Substitutions in a minibinder against shikimate kinase

The target was shikimate kinase from unclassified Ignavibacteria.

Target sequence: MGSRRKNLIYLTGFMGSGKSTIAPILANTLGYSYRDIDSEIELATGKRVSELFTDHGEKYFRDVERRLLQEASRLQGCIISLGGGTIANEINLQIVKSSGVLIYLAATVDQIMRRVRNKSNRPLLLTPDGERLSEDALQRRIAILLRERIPYYEQADVTVVTGDQPVGLTIDKIVRSINGLVE

Starting binder sequence: SMMEFREEALKIIKKLMEKAEELEKKGEYKKAREALKIAMELVEAAGMLDPPYGIYDDLFYEYQRLKKKE

Structure prediction before any mutation:
């Protein structure tokens, strides 16, 4: 009873994990194509994902997400970047795990905080009055966001900690970690 | 389920946004922004601060706009 090698790879991880940098480089390294599930949803619906939530609610968005994920699950030789919350539901997790290799790109809370703060003055970094959140308050906010997701992320086939190392070293670690799991 | 909790939270958030609009029409800007602050707290408690959720940012900018009218 040998396992079949898969040729579909999913990347998951929280904001600031490095997914958007790593995914296209990994695809090029493996000779795979690349897709982003949120971009596919926006192309299919003609709406931004935030508009889908605002106009139609979460159930509608998750139903669209599941449909597009089911379609993507039939692709071959592809890297699929997932949204940070895409597999934080059991149905989506099972689609992913049954059709491909799921890679969790893990970052520490401190790394996430630094990367998010470096990119913008997003409202999630601020009090309602526009003052910077204290380090402790931001840490608690990120921890709450992660809490729902970590049990799903930890079900990945492969976990790779992203750090401050050059991206090439991270790619090499991923390639070694998936050896024998993909074509 | 967390999705059901978030759907219930969204209903309450929308009612708070409507209340804030009505309070703004009456010139009660401080009360309007306090309603939005409660909505923002509920968005955070429901775990809707990050993508794909955009409602926290919308509430934040509306809160700032009302504060300037005071």
């Amino acid at each position: 009873m040998g396992s079949r090698r898969k040729n579909l790879i999913y990347l998951t991880g929280f904001m600031g994990s490095g997914k958007s940098t790593i995914a296209p480089i990994l695809a090029n390294t493996l000779g795979y194509s690349y897709r982003d599930i949120d971009s596919e949803i926006e192309l299919a619906t003609g709406k931004r994902v935030s508009e889908l939530f605002t106009d139609h609610g979460e159930k509608y968005f998750r139903d669209v997400e599941r449909r597009l994920l089911q379609e993507a699950s039939r692709l071959q030789g592809c890297i699929i970047s997932l949204g940070g919350g895409t597999i934080a539901n059991e149905i989506n997790l099972q689609i992913v795990k049954s059709s491909g290799v799921l890679i969790y790109l893990a970052a520490t809370v401190d790394q996430i905080m630094r990367r998010v703060r470096n990119k913008s003055n997003r409202p999630l970094l601020l009090t309602p009055d526009g003052e910077r959140l204290s380090e402790d308050a931001l840490q608690r906010r990120i921890a709450i966001l992660l809490r729902e997701r970590i049990p799903y992320y930890e079900q990945a086939d492969v976990t790779v900690v992203t750090g401050d190392q050059p991206v090439g070293l991270t790619i090499d670690k991923i390639v070694r970690s998936i050896n024998g799991l993909v074509e | 389920s967390m999705m059901e909790f978030r759907e219930e939270a969204l209903k309450i958030i929308k009612k708070l946004m409507e209340k804030a609009e009505e309070l703004e029409k009456k010139g009660e800007y401080k009360k309007a922004r306090e309603a939005l602050k409660i909505a923002m707290e509920l968005v955070e408690a429901a775990g809707m601060l990050d993508p794909p959720y955009g409602i926290y940012d919308d509430l934040f900018y509306e809160y700032q706009r009302l504060k300037k009218k005071e």

The structures and binding effects described here, however plausible, were computed rather than measured.

The first design put tyrosine in place of binder Arg6 and leucine in place of Pro52, and scored below the starting sequence. Arg6, in helix 1, had formed salt bridges with target Glu58 and Glu148, while the loop residue Pro52 had rested against target Val49 and Phe61. The variant could not be placed reliably on the target, and neither substitution could be blamed alone. The starting binder remained the parent sequence.

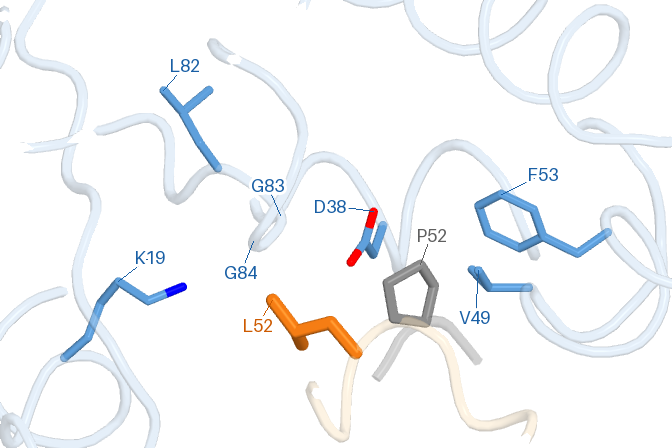
Leucine in place of binder Pro52 near target Asp38, Val49 and Phe53, with the old side chain gray, the new one orange and target residues blue. The close-ups each come from a single predicted structure, whose polar contacts are dashed; some don't hold up in repeat predictions, and the text doesn't count them.

Histidine in place of binder Arg6 scored about level with the parent sequence and was not kept. The salt bridges disappeared, as did some hydrogen bonds elsewhere, but histidine still lay against target Glu58 and hydrogen-bonded to it. A close polar contact apparently could stand in for the charge pairing.

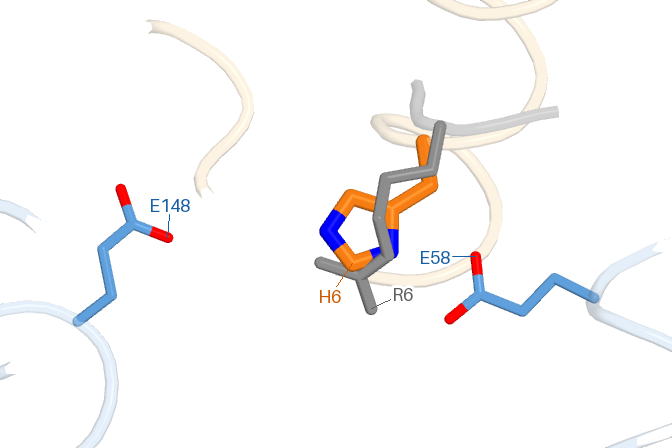
Histidine in place of binder Arg6, with target Glu58 and Glu148.

Leucine in place of binder Met3 left predicted affinity essentially unchanged. Methionine had reached from helix 1 to target Glu58, Lys59 and Arg62, whereas leucine met only Glu58, suggesting that the extra reach mattered little. Methionine stayed.

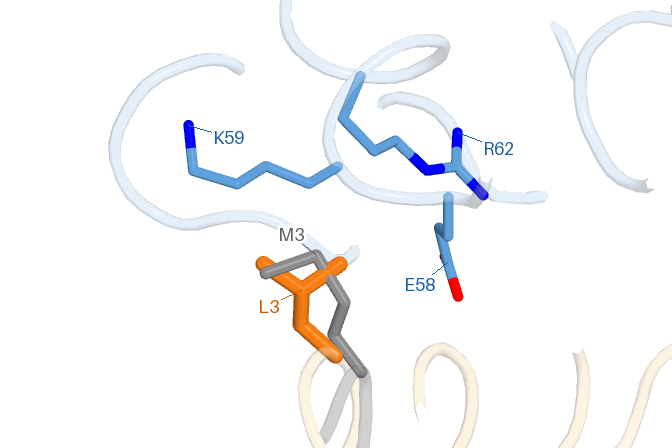
Leucine in place of binder Met3, with target Glu58, Lys59 and Arg62.

Glutamate in place of binder Lys19, together with methionine in place of Arg33, came out far ahead in the prediction. Neither position, in helices 1 and 2 respectively, touched the target consistently before or after. Elsewhere, binder Leu10 gained contact with target Gly57 and Glu58, and binder Asp50 with target Phe14, while other contacts lapsed, including that of binder Pro52 with target Phe61. The effect may have been indirect, through overall charge or helix packing, but the contacts did not settle this. Both substitutions entered the parent sequence.

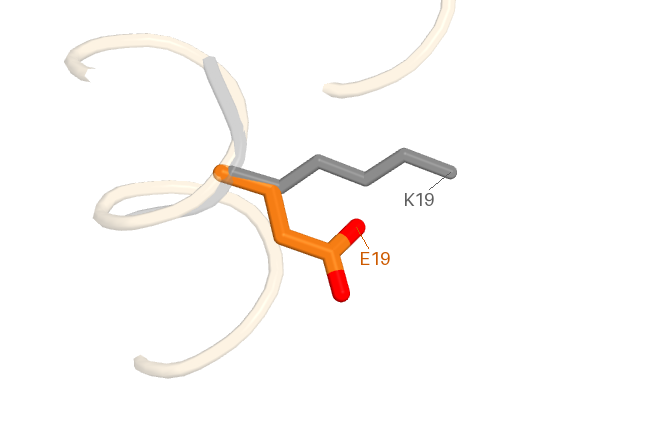
Glutamate in place of binder Lys19, with the old binder overlaid on the new pose and no target residue near enough to draw.

Glycine in place of binder Glu7 and tyrosine in place of Leu10 were together expected to reduce affinity greatly. Glu7 had hydrogen-bonded from helix 1 to the backbone of target Glu58 and Lys59, which glycine had no side chain to do. Tyrosine kept Leu10's contact with target Phe53 and bonded to the backbone of Thr54, but left Gly57 and Glu58. Lost anchoring, added bulk or glycine's weak preference for helices could each have contributed.

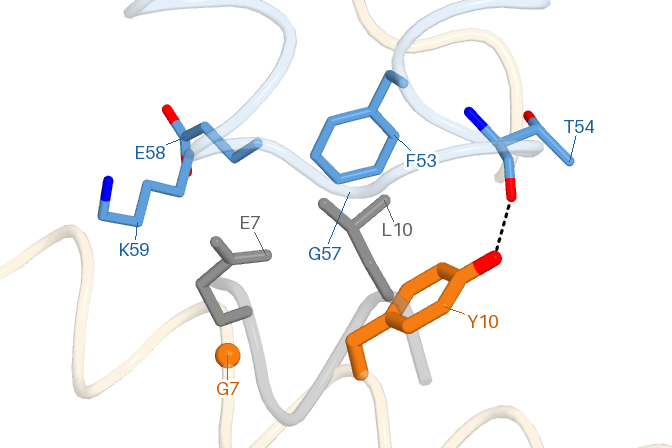
Glycine in place of binder Glu7 and tyrosine in place of Leu10, with target Phe53, Thr54, Gly57, Glu58 and Lys59.

With glutamine in place of binder Glu44, the design underperformed severely in silico. Glu44, in helix 2, had formed a salt bridge with target Arg141, and without it no dependable complex emerged. Glutamine is nearly the same size as glutamate but neutral, so the negative charge was probably what mattered.

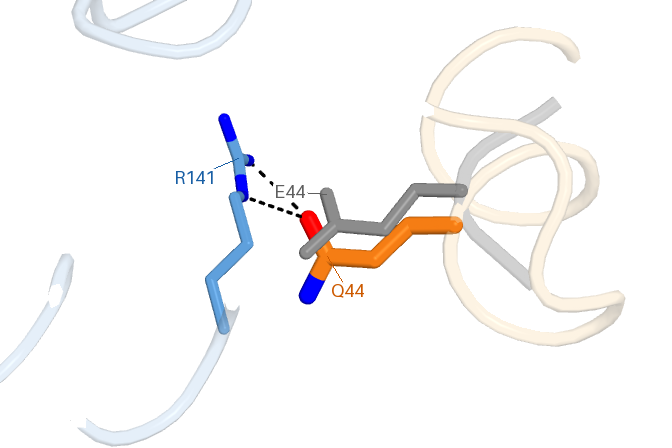
Glutamine in place of binder Glu44, with target Arg141.

Leucine in place of binder Ile55 scored below the parent sequence. From helix 3, isoleucine had covered target Ser50, Phe53 and Thr54, of which leucine retained only Thr54. These side chains are isomers that branch at different carbons, so the result pointed to shape rather than hydrophobicity.

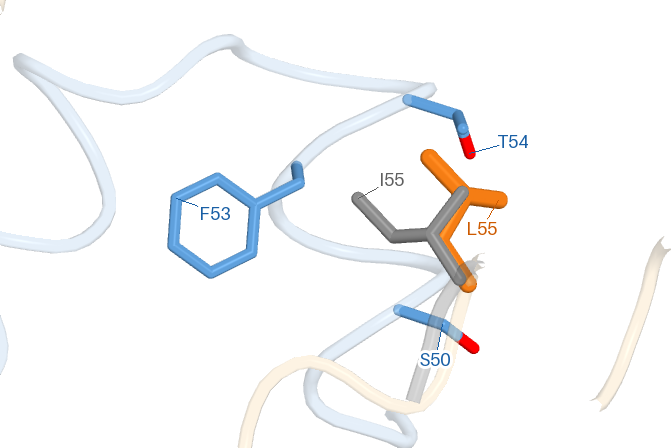
Leucine in place of binder Ile55, with target Ser50, Phe53 and Thr54.

Methionine in place of binder Ile55 came out roughly even in the prediction. It preserved the contacts with target Ser50, Phe53 and Thr54, perhaps because its flexible chain could follow a surface that leucine could not. A new hydrogen bond from the backbone of binder Gly47 to target Arg149 brought no evident advantage, and isoleucine stayed.

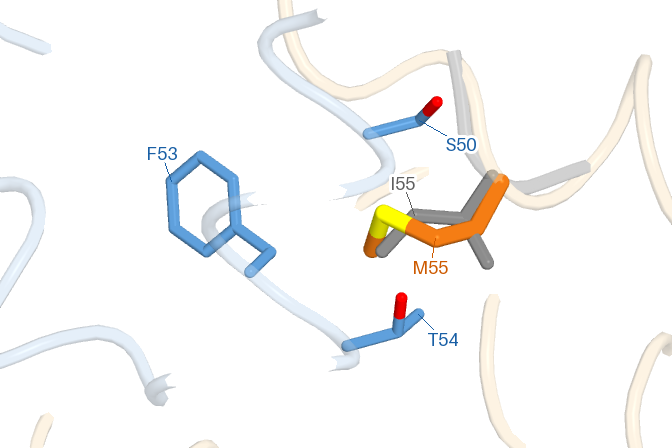
Methionine in place of binder Ile55, with target Ser50, Phe53 and Thr54.

A design with glutamate in place of binder Ile55 and serine in place of Asp57 scored far below the parent sequence. Its position on the target was uncertain. Bringing a charge to the patch around target Phe53 may have been costly, but binder Asp57, also in helix 3, had leaned on target Pro123, and its loss could have mattered too.

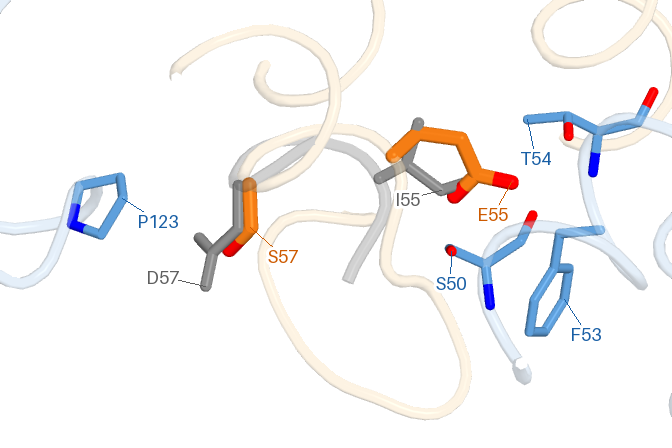
Glutamate in place of binder Ile55 and serine in place of Asp57, overlaid on the earlier pose with target Ser50, Phe53, Thr54 and Pro123.

Lysine in place of binder Arg6 was expected to reduce affinity. Arginine had both lain against target Glu58 and paired with its charge, whereas lysine only grazed it, and binder Met3 lost touch with it as well. Since histidine had been tolerated in the starting binder, sustained contact seemed more important here than positive charge alone.

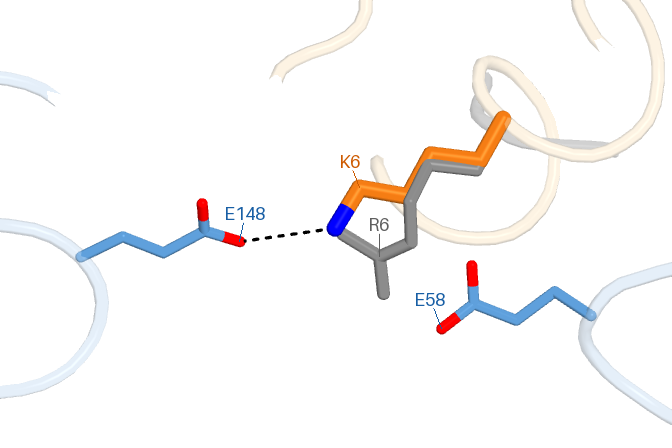
Lysine in place of binder Arg6, with target Glu58 and Glu148.

Serine in place of binder Pro52 outperformed the parent sequence in silico. Proline had sat against target Asp38 and Val49, while serine only brushed these and Gly84. Elsewhere, binder Lys14 gained a salt bridge with target Asp55 and binder Met17 met target Thr54, although binder Asp50 left target Phe14 and Met15. Proline restricts the backbone, so a freer loop may have let helix 1 settle against the target. Serine was carried forward into the parent sequence.

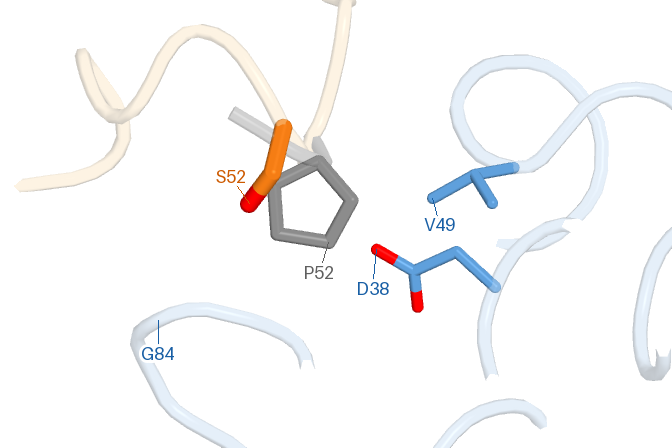
Serine in place of binder Pro52, with target Asp38, Val49 and Gly84.

Glutamine in place of binder Leu49, combined with valine in place of Tyr56, fell far behind in the prediction. Leu49, in the loop, had nestled against target Leu124, Arg141 and Leu145, and binder Tyr56, in helix 3, against target Pro123. No trustworthy arrangement was found for the variant. Making one side chain polar and the other smaller plausibly removed useful nonpolar contact, though their effects could not be separated.

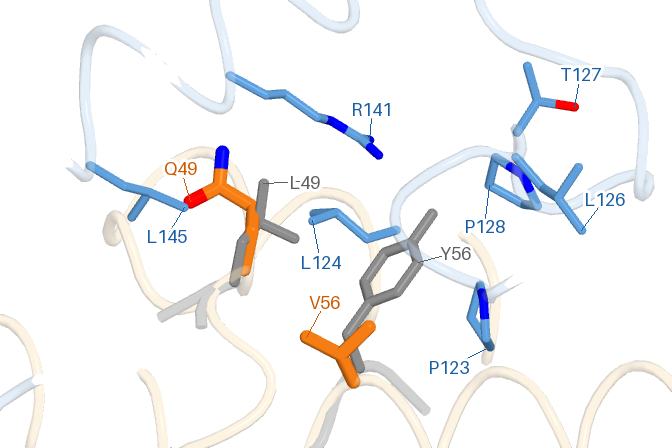
Glutamine in place of binder Leu49 and valine in place of Tyr56, overlaid on the earlier pose near target Pro123, Leu124, Arg141 and Leu145.

Glutamate in place of binder Lys37 scored far below the parent sequence. Lysine had extended from helix 2 to lie against target Pro128, which glutamate scarcely reached, and binder Met17 also lost target Thr54. The shorter side chain may have been responsible, as may repulsion from the neighboring target Asp129.

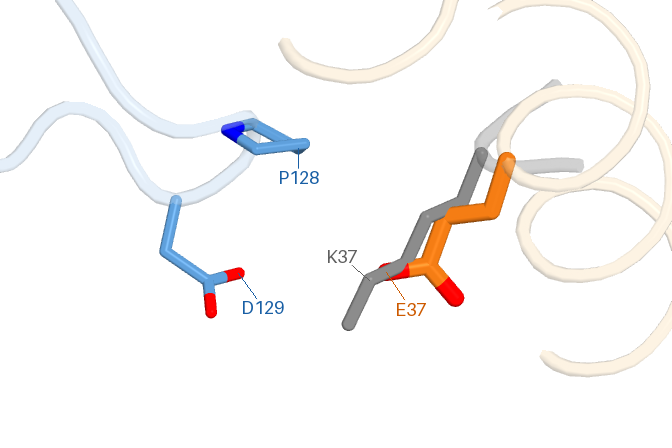
Glutamate in place of binder Lys37, with target Pro128 and Asp129.

Asparagine in place of binder Phe60 was expected to reduce affinity sharply. The aromatic ring, on helix 3, had fitted against target Pro123, Leu126, Pro128 and Gly130, whereas asparagine made only glancing contact with that stretch. This surface appeared to need a broad nonpolar partner, and a new hydrogen bond from binder Ser52 to target Arg149 did not compensate.

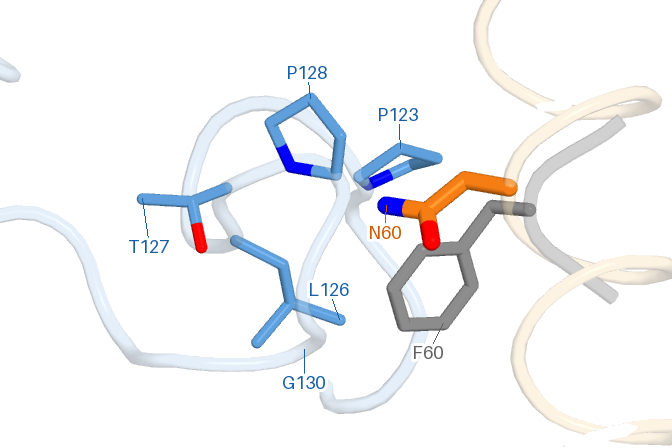
Asparagine in place of binder Phe60, with target Pro123, Leu126, Thr127, Pro128 and Gly130.

With valine in place of binder Glu7 and glycine in place of Asp58, the design underperformed by a wide margin in silico. Neither new residue held a lasting contact. Glu7's hydrogen bonds to the backbone of target Glu58 and Lys59 vanished, as did the salt bridge to target Arg48 and the hydrogen bond to target Ser50 made by binder Asp58 in helix 3. Either loss could have driven the result.

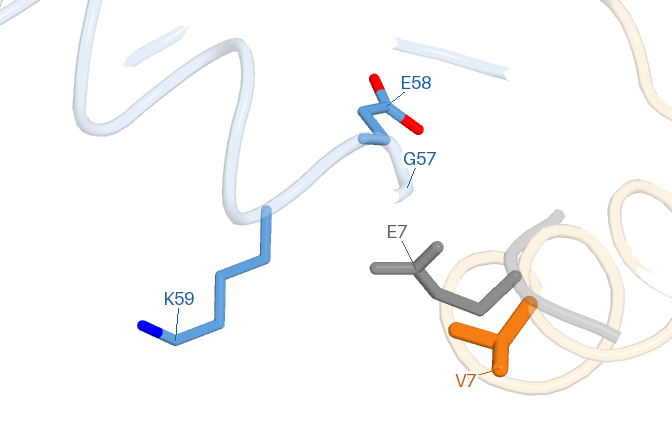
Valine in place of binder Glu7, with target Gly57, Glu58 and Lys59.

Lysine in place of binder Glu44 came out far behind in the prediction. A positive side chain replaced the salt-bridge partner of target Arg141, and the binder could no longer be positioned with any certainty. Together with the glutamine result, this argued for a negative charge here.

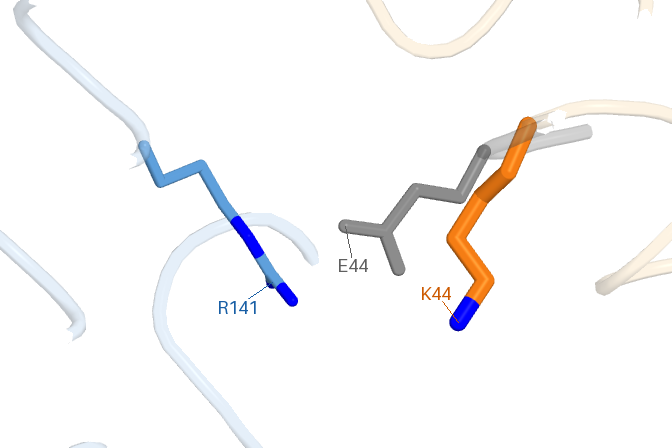
Lysine in place of binder Glu44, with target Arg141.

Isoleucine in place of binder Leu10 and histidine in place of Tyr53 together scored far below the parent sequence. Isoleucine kept most of leucine's contacts but lost target Thr54. Histidine, in the loop, retained the backbone hydrogen bond with target Ser50 and the contact with target Phe53, but not tyrosine's hydrogen bond to target Arg62. Binder Lys14, Met17 and Lys37 also lost interactions, suggesting a wider shift that could not be assigned to either substitution.

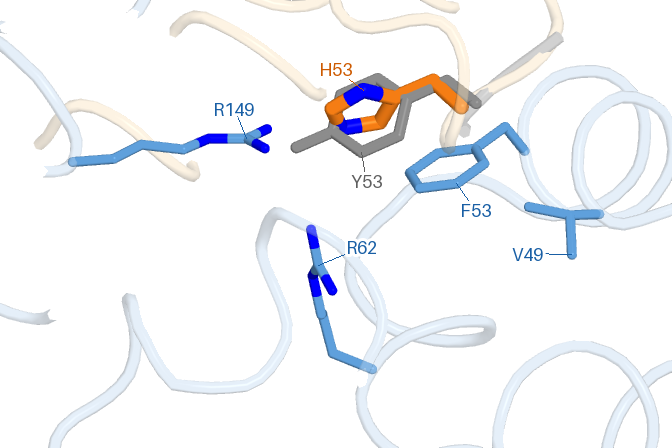
Histidine in place of binder Tyr53, with target Val49, Phe53, Arg62 and Arg149.

Arginine in place of binder Lys37, paired with glutamate in place of Gln64, was expected to reduce affinity greatly. Arginine still lay against target Pro128. Binder Gln64, in helix 3, had hydrogen-bonded to the backbone of that proline, but glutamate merely skimmed target Gly130. A charged glutamate side chain cannot donate a hydrogen bond to a carbonyl, which offered a likely explanation without ruling out a cost from arginine.

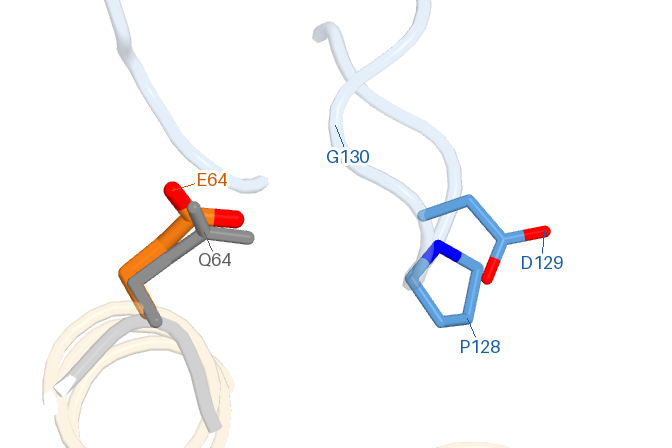
Glutamate in place of binder Gln64, with target Pro128, Asp129 and Gly130.

The best design overall carried glutamate in place of binder Lys19, methionine in place of Arg33 and serine in place of Pro52. It scored far above the starting binder, and its interface was predicted with confidence.

Final binder sequence: SMMEFREEALKIIKKLMEEAEELEKKGEYKKAMEALKIAMELVEAAGMLDPSYGIYDDLFYEYQRLKKKE

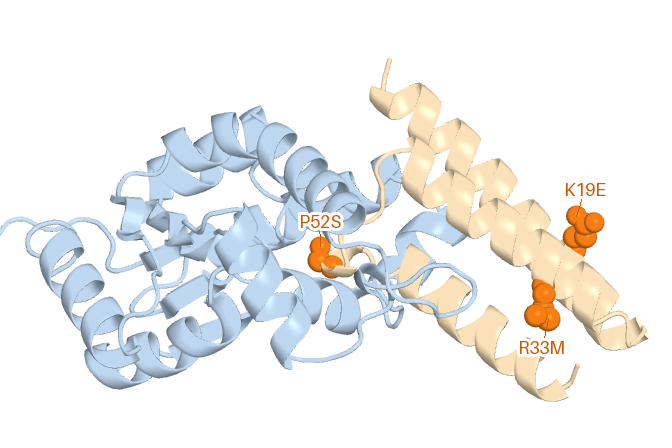
The final complex, with the target pale blue, the binder pale orange and the side chains that differ from the start as orange spheres.

The clearest preferences came from single substitutions. On the binder, the predictions favored an acidic residue at position 44 facing target Arg141, a large nonpolar ring at 60 against target Pro123, Leu126 and Pro128, and lysine over glutamate at 37 beside target Pro128. They also favored isoleucine or methionine at binder position 55 to span target Ser50, Phe53 and Thr54, arginine or histidine at 6 to hold target Glu58, and serine over proline at 52.

Paired substitutions gave less direct support for keeping binder Glu7 and Gln64 as hydrogen-bond partners of the target backbone, binder Asp58 opposite target Arg48, binder Tyr53 opposite target Arg62, and binder Leu10, Leu49 and Tyr56 for nonpolar contact. Binder Glu19 and Met33 were favored as a pair despite making no steady contact. The predictions weighed against neutralizing or reversing the charge of binder Glu44, shrinking Phe60 to a polar residue, and adding acidic side chains beside target Pro128 and Asp129. Even conservative exchanges, such as lysine at binder position 6 or leucine at 55, were disfavored where they gave up close contact.